# Mutating an antibody Fv against a FeoA-like domain

The target, a ferrous iron transporter FeoA-like domain-containing protein from Verrucomicrobiota: MAVTTFEQPAALVRLDELPVHVCAVVRSIATDDEDTQRLKTLGVCTGRRVEIVRTGDPLILKIFGSRLGLAASLASRVHVEICQPGHCALRENEGA

The starting antibody Fv: VH: DVQLQESGPSLVKPSQTLSLTCSVTGDSVSRGAWSWIRKFPGNRLEYMGYVDSFGDYFYNPSLKSRISITRDTSKNQYYLDLNSVTTEDTATYYCANGLLYYWGQGTLVTVSA VL: DIVLTQSPATLSVTPGNSVSLSCRASQSVRIFLHWYQQKSHESPRLLIKFASTRDSGIPSRFSGSGSGTDFTLSINSVETEDFGMYFCQQFQSPPYTFGGGTKLEIK

Modelled complex:
Amino acid sequence: MAVTTFEQPAALVRLDELPVHVCAVVRSIATDDEDTQRLKTLGVCTGRRVEIVRTGDPLILKIFGSRLGLAASLASRVHVEICQPGHCALRENEGA
Amino acid sequence: DVQLQESGPSLVKPSQTLSLTCSVTGDSVSRGAWSWIRKFPGNRLEYMGYVDSFGDYFYNPSLKSRISITRDTSKNQYYLDLNSVTTEDTATYYCANGLLYYWGQGTLVTVSA
Amino acid sequence: DIVLTQSPATLSVTPGNSVSLSCRASQSVRIFLHWYQQKSHESPRLLIKFASTRDSGIPSRFSGSGSGTDFTLSINSVETEDFGMYFCQQFQSPPYTFGGGTKLEIK
């Protein structure tokens, strides 16, 4: 007996296109090793929860409870999955 | 469960300051962003602004700098102050979280001599 | 400001029938649009977030579609509890703006 569960596909959005206050998880980085290493050094890596504080260039995001400025050209290569609104509690604990 | 509840006067005279309180349970006003919205007679909704956990804020330019949104984390409340009101500010006022997922019940404020 | 235009202003329907409500944005809001229901003397109830994702506890007869500037809320087999006002709201950029609403009423 096959039980088929259909989940709506997660919306992948470019990080530079997120509105303020939207919480998301980094799912992929579409760039070369050098830019991936720069993003990783800044804490932007797959599985990391992020929230936009200010849009623009640079955009300002919240990561590990701290603000981080990121060039829009780098952010445009990062794809995120939008998480449940107001339910990023693990990130809040990390930033306390 | 996040719950928001507006409180404040239901009648304000022209030229006075409208002051409202939003009491929040189930979440902390020290995190995220917190918004005010109003609905005019005739069902037109207007976003008024927010304050967030980094001290950033946004106020709708339509309010011509009459608006202030502040918070008190010790009481888990945030506030709307709208200065120099006129009868055109008569509306139902709602508090909500930053992306407007959770709304208060709303409070009707009438501005009348 | 991004203007949201909802049509029709009023939609009369017999329960059991299906309807579609339109929201058009004056510029792209990508997927950053919510749909709300508001019944008389109640606060808005979130139905659809990010153009197409039902909020928790919303019946499956509600669905949202669209991106960019054109958005649709569909109600499959309208029930009597569904009558009321429906608003779209963009959160692409502040000030967030709302459509003028569609009133869904019994035919």

The site centers on a target loop, Leu18 to Val20, that runs into a strand carrying His21 and Val22. Helical Glu17 and strand residue Ile82 face the light chain, while Val53, Lys62 and Arg67 face the heavy chain.

H: and L: mark heavy and light chain residues, numbered sequentially along each chain, and unprefixed residues belong to the target. Every structure and outcome here is computed, with nothing measured. Each variant is built on the running best and compared with it.

## H:D52Q + L:F50Y

H:Asp52 hydrogen-bonds to His21, and L:Phe50 packs against Val22 and Ile82. With both mutated, predicted binding moves downward. H:Gln52 reaches the Ile52 backbone and Val53 instead, L:Tyr50 keeps only Ile82, and L:Arg30 loses its salt bridge to Glu17. A looser hold on His21 and Val22 may be responsible, though neither mutation is tested alone.

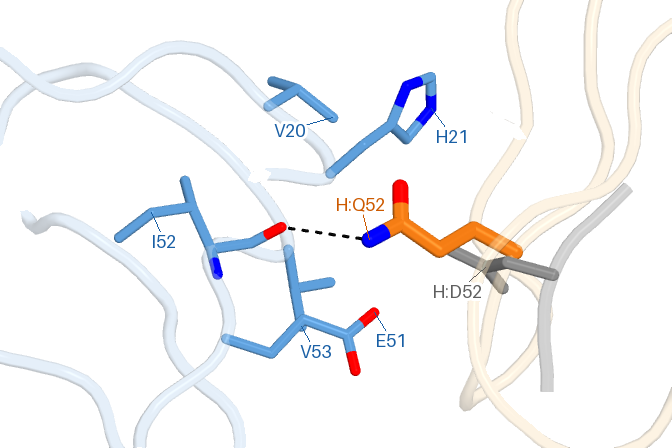
H:D52Q near His21, Ile52 and Val53, with the old side chain gray, the new one orange and target residues blue. Each close-up shows one of several predicted models, with close polar atoms joined by dashes; the description keeps to bonds found in a majority of the models.

## L:I31Q

L:Ile31, in CDR-L1, grazes Val13 and Ile82. With glutamine here, modelled affinity is preserved. The new side chain is just as peripheral, so its polarity probably matters little.

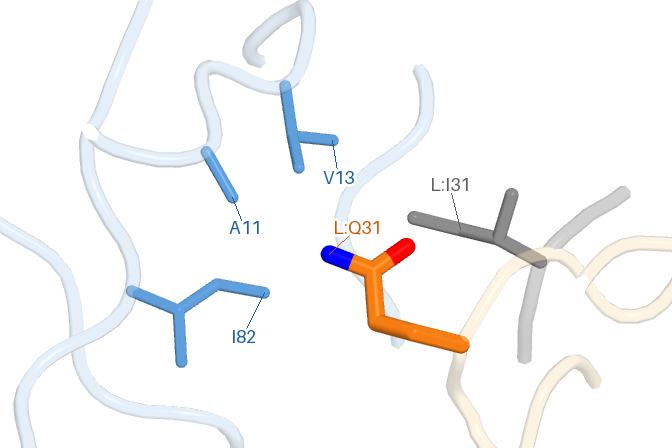
L:I31Q near Ala11, Val13 and Ile82.

## H:Y101H

H:Tyr101, in CDR-H3, has no stable target contact. The computed verdict on histidine is neutral. It also stays clear of the target, although the binder shifts and L:Phe32 meets Leu18.

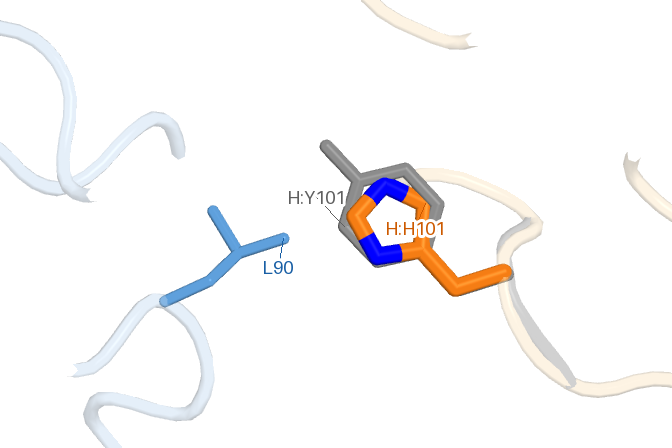
H:Y101H near Leu90, with the old binder overlaid on the new pose.

## H:Y50L

H:Tyr50, in CDR-H2, rests against His21. Leucine seems to hurt predicted binding. It still touches His21, but the binder moves, and despite new contacts with Val20, H:Leu99 loses His21 and L:Phe50 loses Val22. A flat aromatic ring may seat the histidine better than a branched chain does.

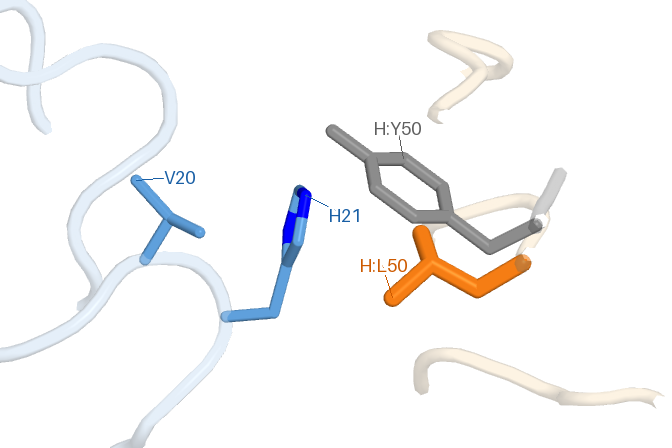
H:Y50L beside Val20 and His21.

## H:Y57T + L:S52Y

Neither H:Tyr57 in CDR-H2 nor L:Ser52 in CDR-L2 holds a target contact. The prediction is that the pair enhances binding, and it becomes the running best. H:Thr57 contacts nothing on the target, and L:Tyr52 only brushes Ala11. The benefit may come from a shifted pose, in which H:Ser53 hydrogen-bonds to Lys62 and L:Phe32 meets Leu18. Neither mutation can be credited alone.

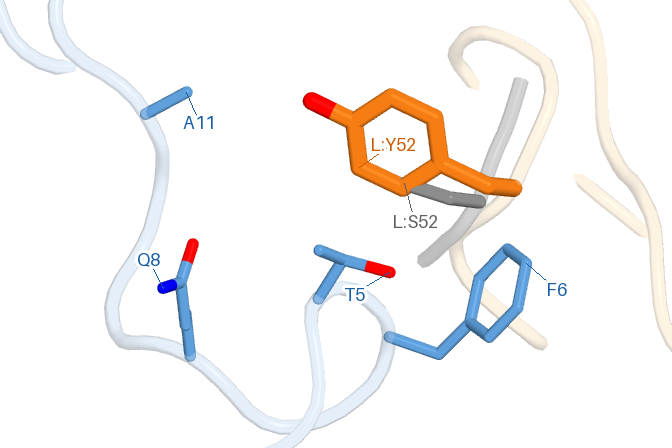
L:S52Y near Phe6, Gln8 and Ala11.

## H:A33Q + H:L99N

H:Ala33 in CDR-H1 touches His21, and H:Leu99 in CDR-H3 lies against His21 and Val22. Predicted binding heads sharply downward with these mutations. No reliable bound arrangement emerges, so new contacts cannot be read. Placing polar amides in a snug, nonpolar part of the paratope is a plausible cause.

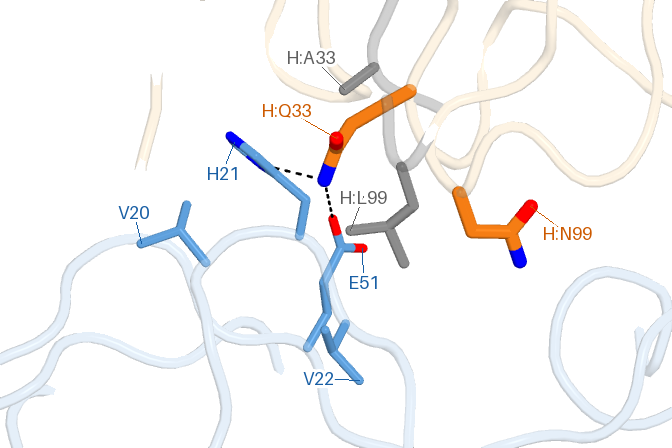
H:A33Q + H:L99N around Val20, His21, Val22 and Glu51.

## L:Y52W

L:Tyr52 skims Ala11. Where tryptophan replaces it, expected affinity holds steady, and tyrosine stays. The larger ring reaches Gln8 while L:Phe32 loses Leu18, perhaps an even trade.

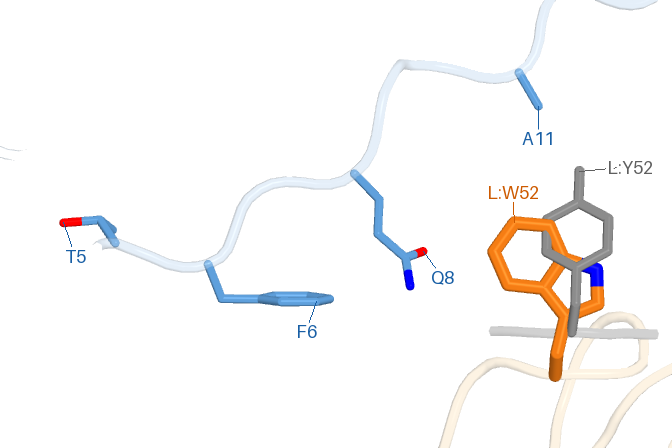
L:Y52W near Phe6, Gln8 and Ala11.

## H:L99D

H:Leu99 covers His21 and Val22. Aspartate is computed to destabilize binding. It makes no lasting target contact, and the binder repositions. A carboxylate is costly to strip of water and cannot replace leucine's hydrophobic packing, which likely explains the loss.

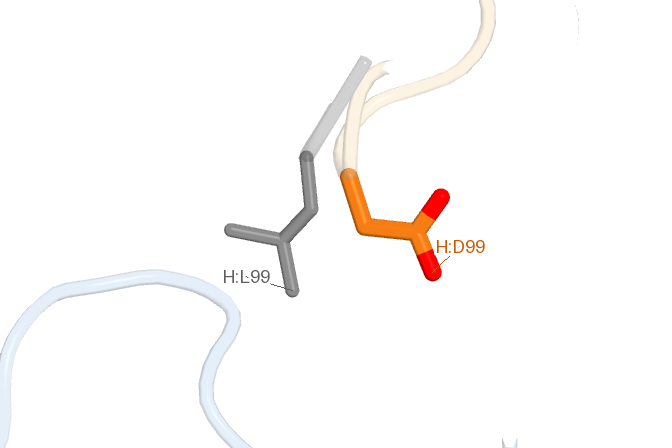
H:L99D with the old binder overlaid on the new pose and no target residue near enough to draw.

## H:D56L

H:Asp56, in CDR-H2, forms a salt bridge with Arg67. In the model, leucine appears to hurt. It only grazes Arg54 and Arg67, and the pose changes. This positively charged patch probably favors an acidic partner.

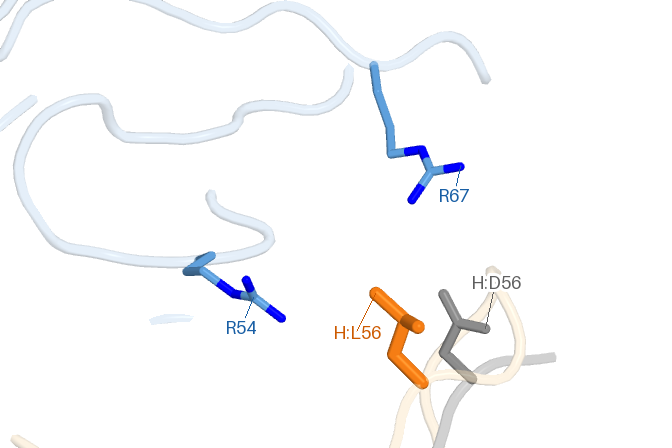
H:D56L near Arg54 and Arg67.

## H:Y50H + H:L99Q

H:Tyr50 and H:Leu99 both contact His21, and the leucine also touches Val22. The predicted call is greatly reduced binding. The model finds no dependable way to seat the antibody. Making both positions more polar may remove too much packing around His21, but their shares cannot be separated.

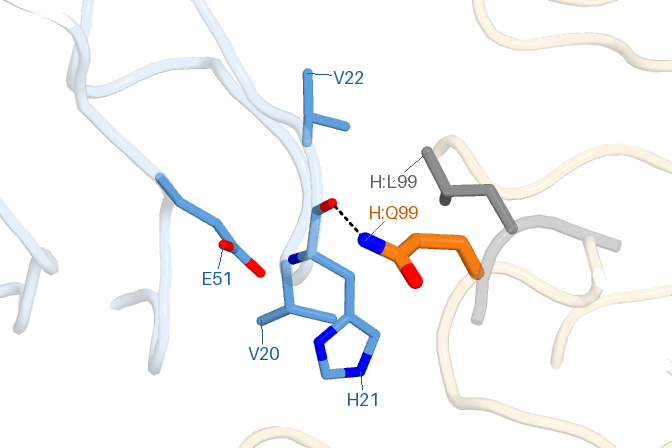
H:L99Q near Val20, His21, Val22 and Glu51.

## H:Y50S

H:Tyr50 presents its ring to His21. With serine, the predicted direction is downward. The short side chain hardly reaches His21, the binder moves, and H:Ser53 loses its bond to Lys62. Together with the leucine result, this suggests that the position needs a large aromatic surface.

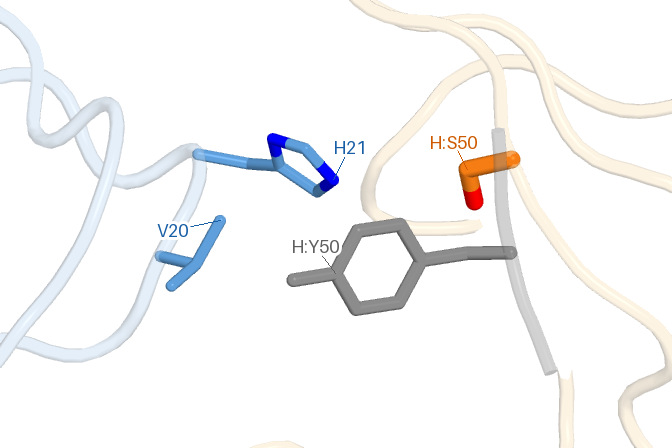
H:Y50S beside Val20 and His21.

## H:A33L

The methyl group of H:Ala33 touches His21. When it grows into leucine, modelled affinity slips. H:Leu33 contacts Val20 instead, H:Tyr50 loses His21, and CDR-H2 slides from Lys62 toward Arg54. Even a hydrophobic residue seems too bulky here, displacing its neighbors from their partners.

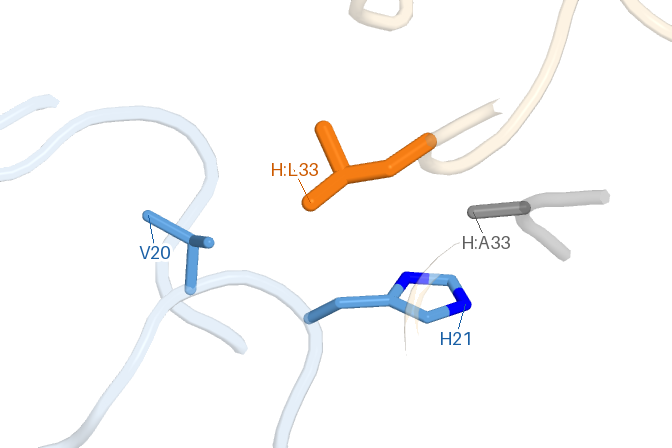
H:A33L beside Val20 and His21.

## H:G32H

H:Gly32, in CDR-H1, makes no regular contact with the target. Histidine is computed to stabilize binding and joins the running best. The pose shifts, but H:His32 has no consistent partner either, so the contacts do not explain the gain. Replacing a flexible glycine might steady the loop.

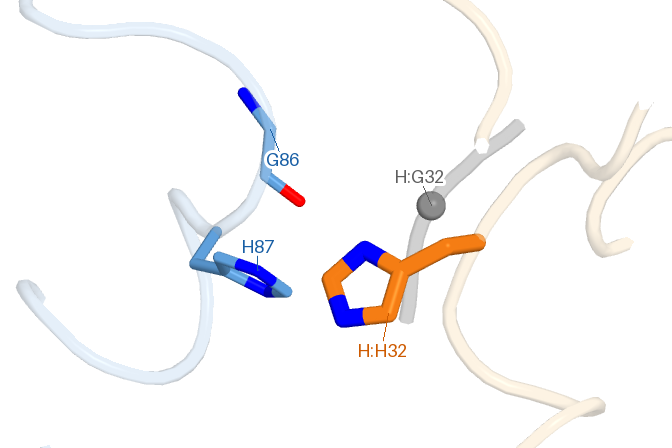
H:G32H near Gly86 and His87.

## L:Q92H

L:Gln92, in CDR-L3, lightly touches Pro19. The change seems to do nothing to predicted binding, and glutamine stays. Histidine makes the same glancing contact, and a salt bridge appears between L:Arg30 and Glu17 without evident benefit.

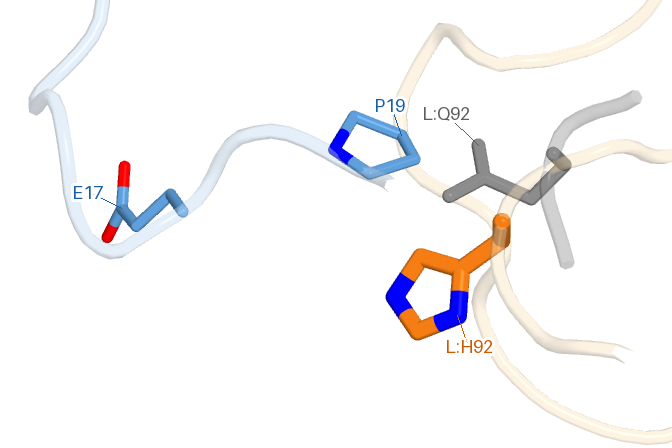
L:Q92H near Glu17 and Pro19.

## H:F54P

H:Phe54, in CDR-H2, lies across Val53, Lys62, Ser66 and Arg67. Proline is predicted to reduce binding severely. It retains only Arg67, and as the binder shifts, H:Ser53 loses Lys62 and L:Tyr96 loses His21. Phenylalanine probably exploits the nonpolar stems of lysine and arginine. Proline lacks that reach and may also distort the loop.

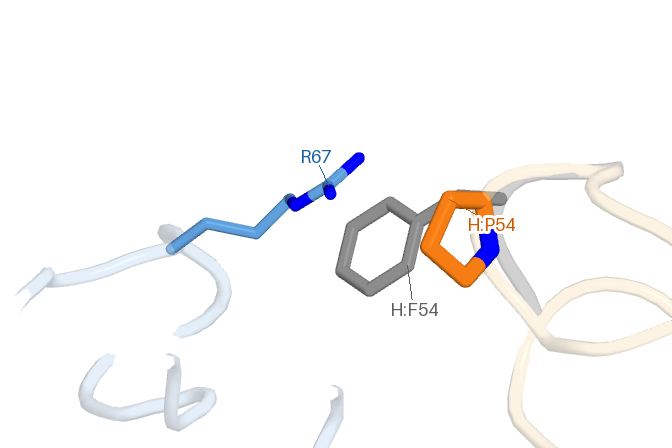
H:F54P beside Arg67, with the old binder overlaid on the new pose.

## L:P94L

L:Pro94, in CDR-L3, has no persistent target contact. Leucine sends predicted binding upward and enters the running best. It packs against Val20 while the other contacts hold, so it likely buries extra hydrophobic surface without disturbing the fit.

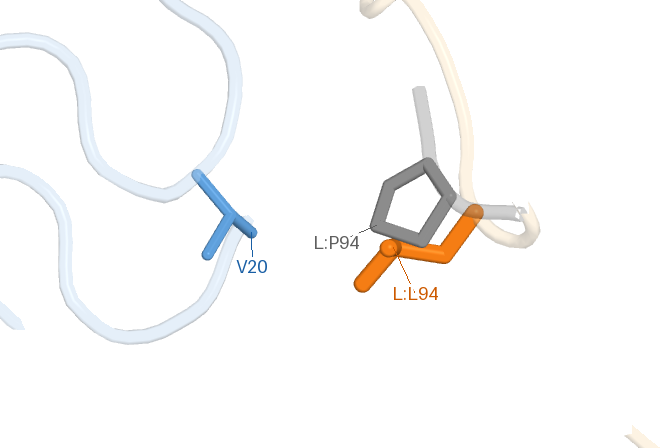
L:P94L beside Val20.

## L:R30S

L:Arg30, in CDR-L1, rests against Glu17. With serine, expected affinity is essentially unchanged, and arginine stays. The Glu17 contact disappears, as does one that H:Tyr101 had by now formed with Pro85. Both appear to contribute little.

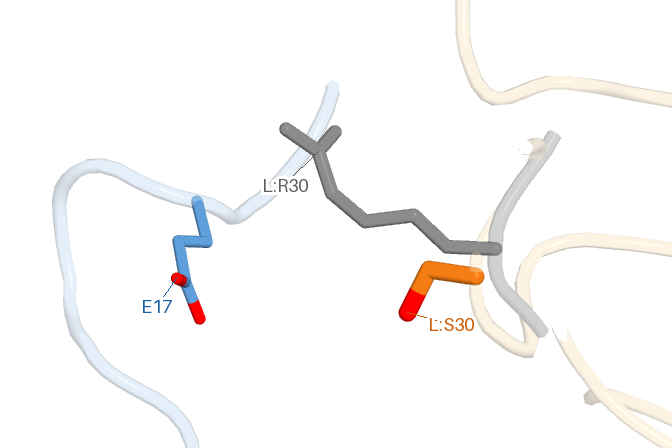
L:R30S near Glu17.

## The resulting design

The overall best carries H:G32H + H:Y57T + L:S52Y + L:P94L. It is predicted to bind far better than the starting Fv, with a confidently modelled interface.

Its sequence: VH: DVQLQESGPSLVKPSQTLSLTCSVTGDSVSRHAWSWIRKFPGNRLEYMGYVDSFGDTFYNPSLKSRISITRDTSKNQYYLDLNSVTTEDTATYYCANGLLYYWGQGTLVTVSA VL: DIVLTQSPATLSVTPGNSVSLSCRASQSVRIFLHWYQQKSHESPRLLIKFAYTRDSGIPSRFSGSGSGTDFTLSINSVETEDFGMYFCQQFQSLPYTFGGGTKLEIK

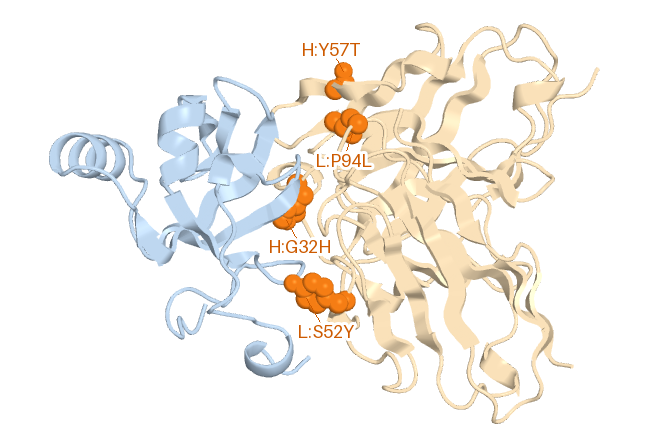
The final complex, with the target pale blue, the binder pale orange and side chains that differ from the start as orange spheres.

## What this target wants from a binder

The predictions favor close, largely nonpolar packing from Pro19 to Val22. Around His21, that means a small residue at H:33, an aromatic at H:50 and a hydrophobic side chain at H:99. Leucine at L:94 adds coverage of Val20, whose backbone hydrogen-bonds to L:Tyr96. L:Phe32, L:Phe50 and L:Phe91 cover neighboring hydrophobic surface, though none is mutated alone.

At Lys62 and Arg67, the models favor a broad ring at H:54 and an acid at H:56, with H:Ser53 hydrogen-bonding to the lysine. The tested replacements at L:30, L:31, L:92 and H:101 matter little, while positions with little or no direct contact, such as H:32, can still improve predicted binding.

The changes to avoid, on these predictions, are bulk at H:33, loss of the ring at H:50 or H:54, loss of the charge at H:56, and polar or charged residues at H:99.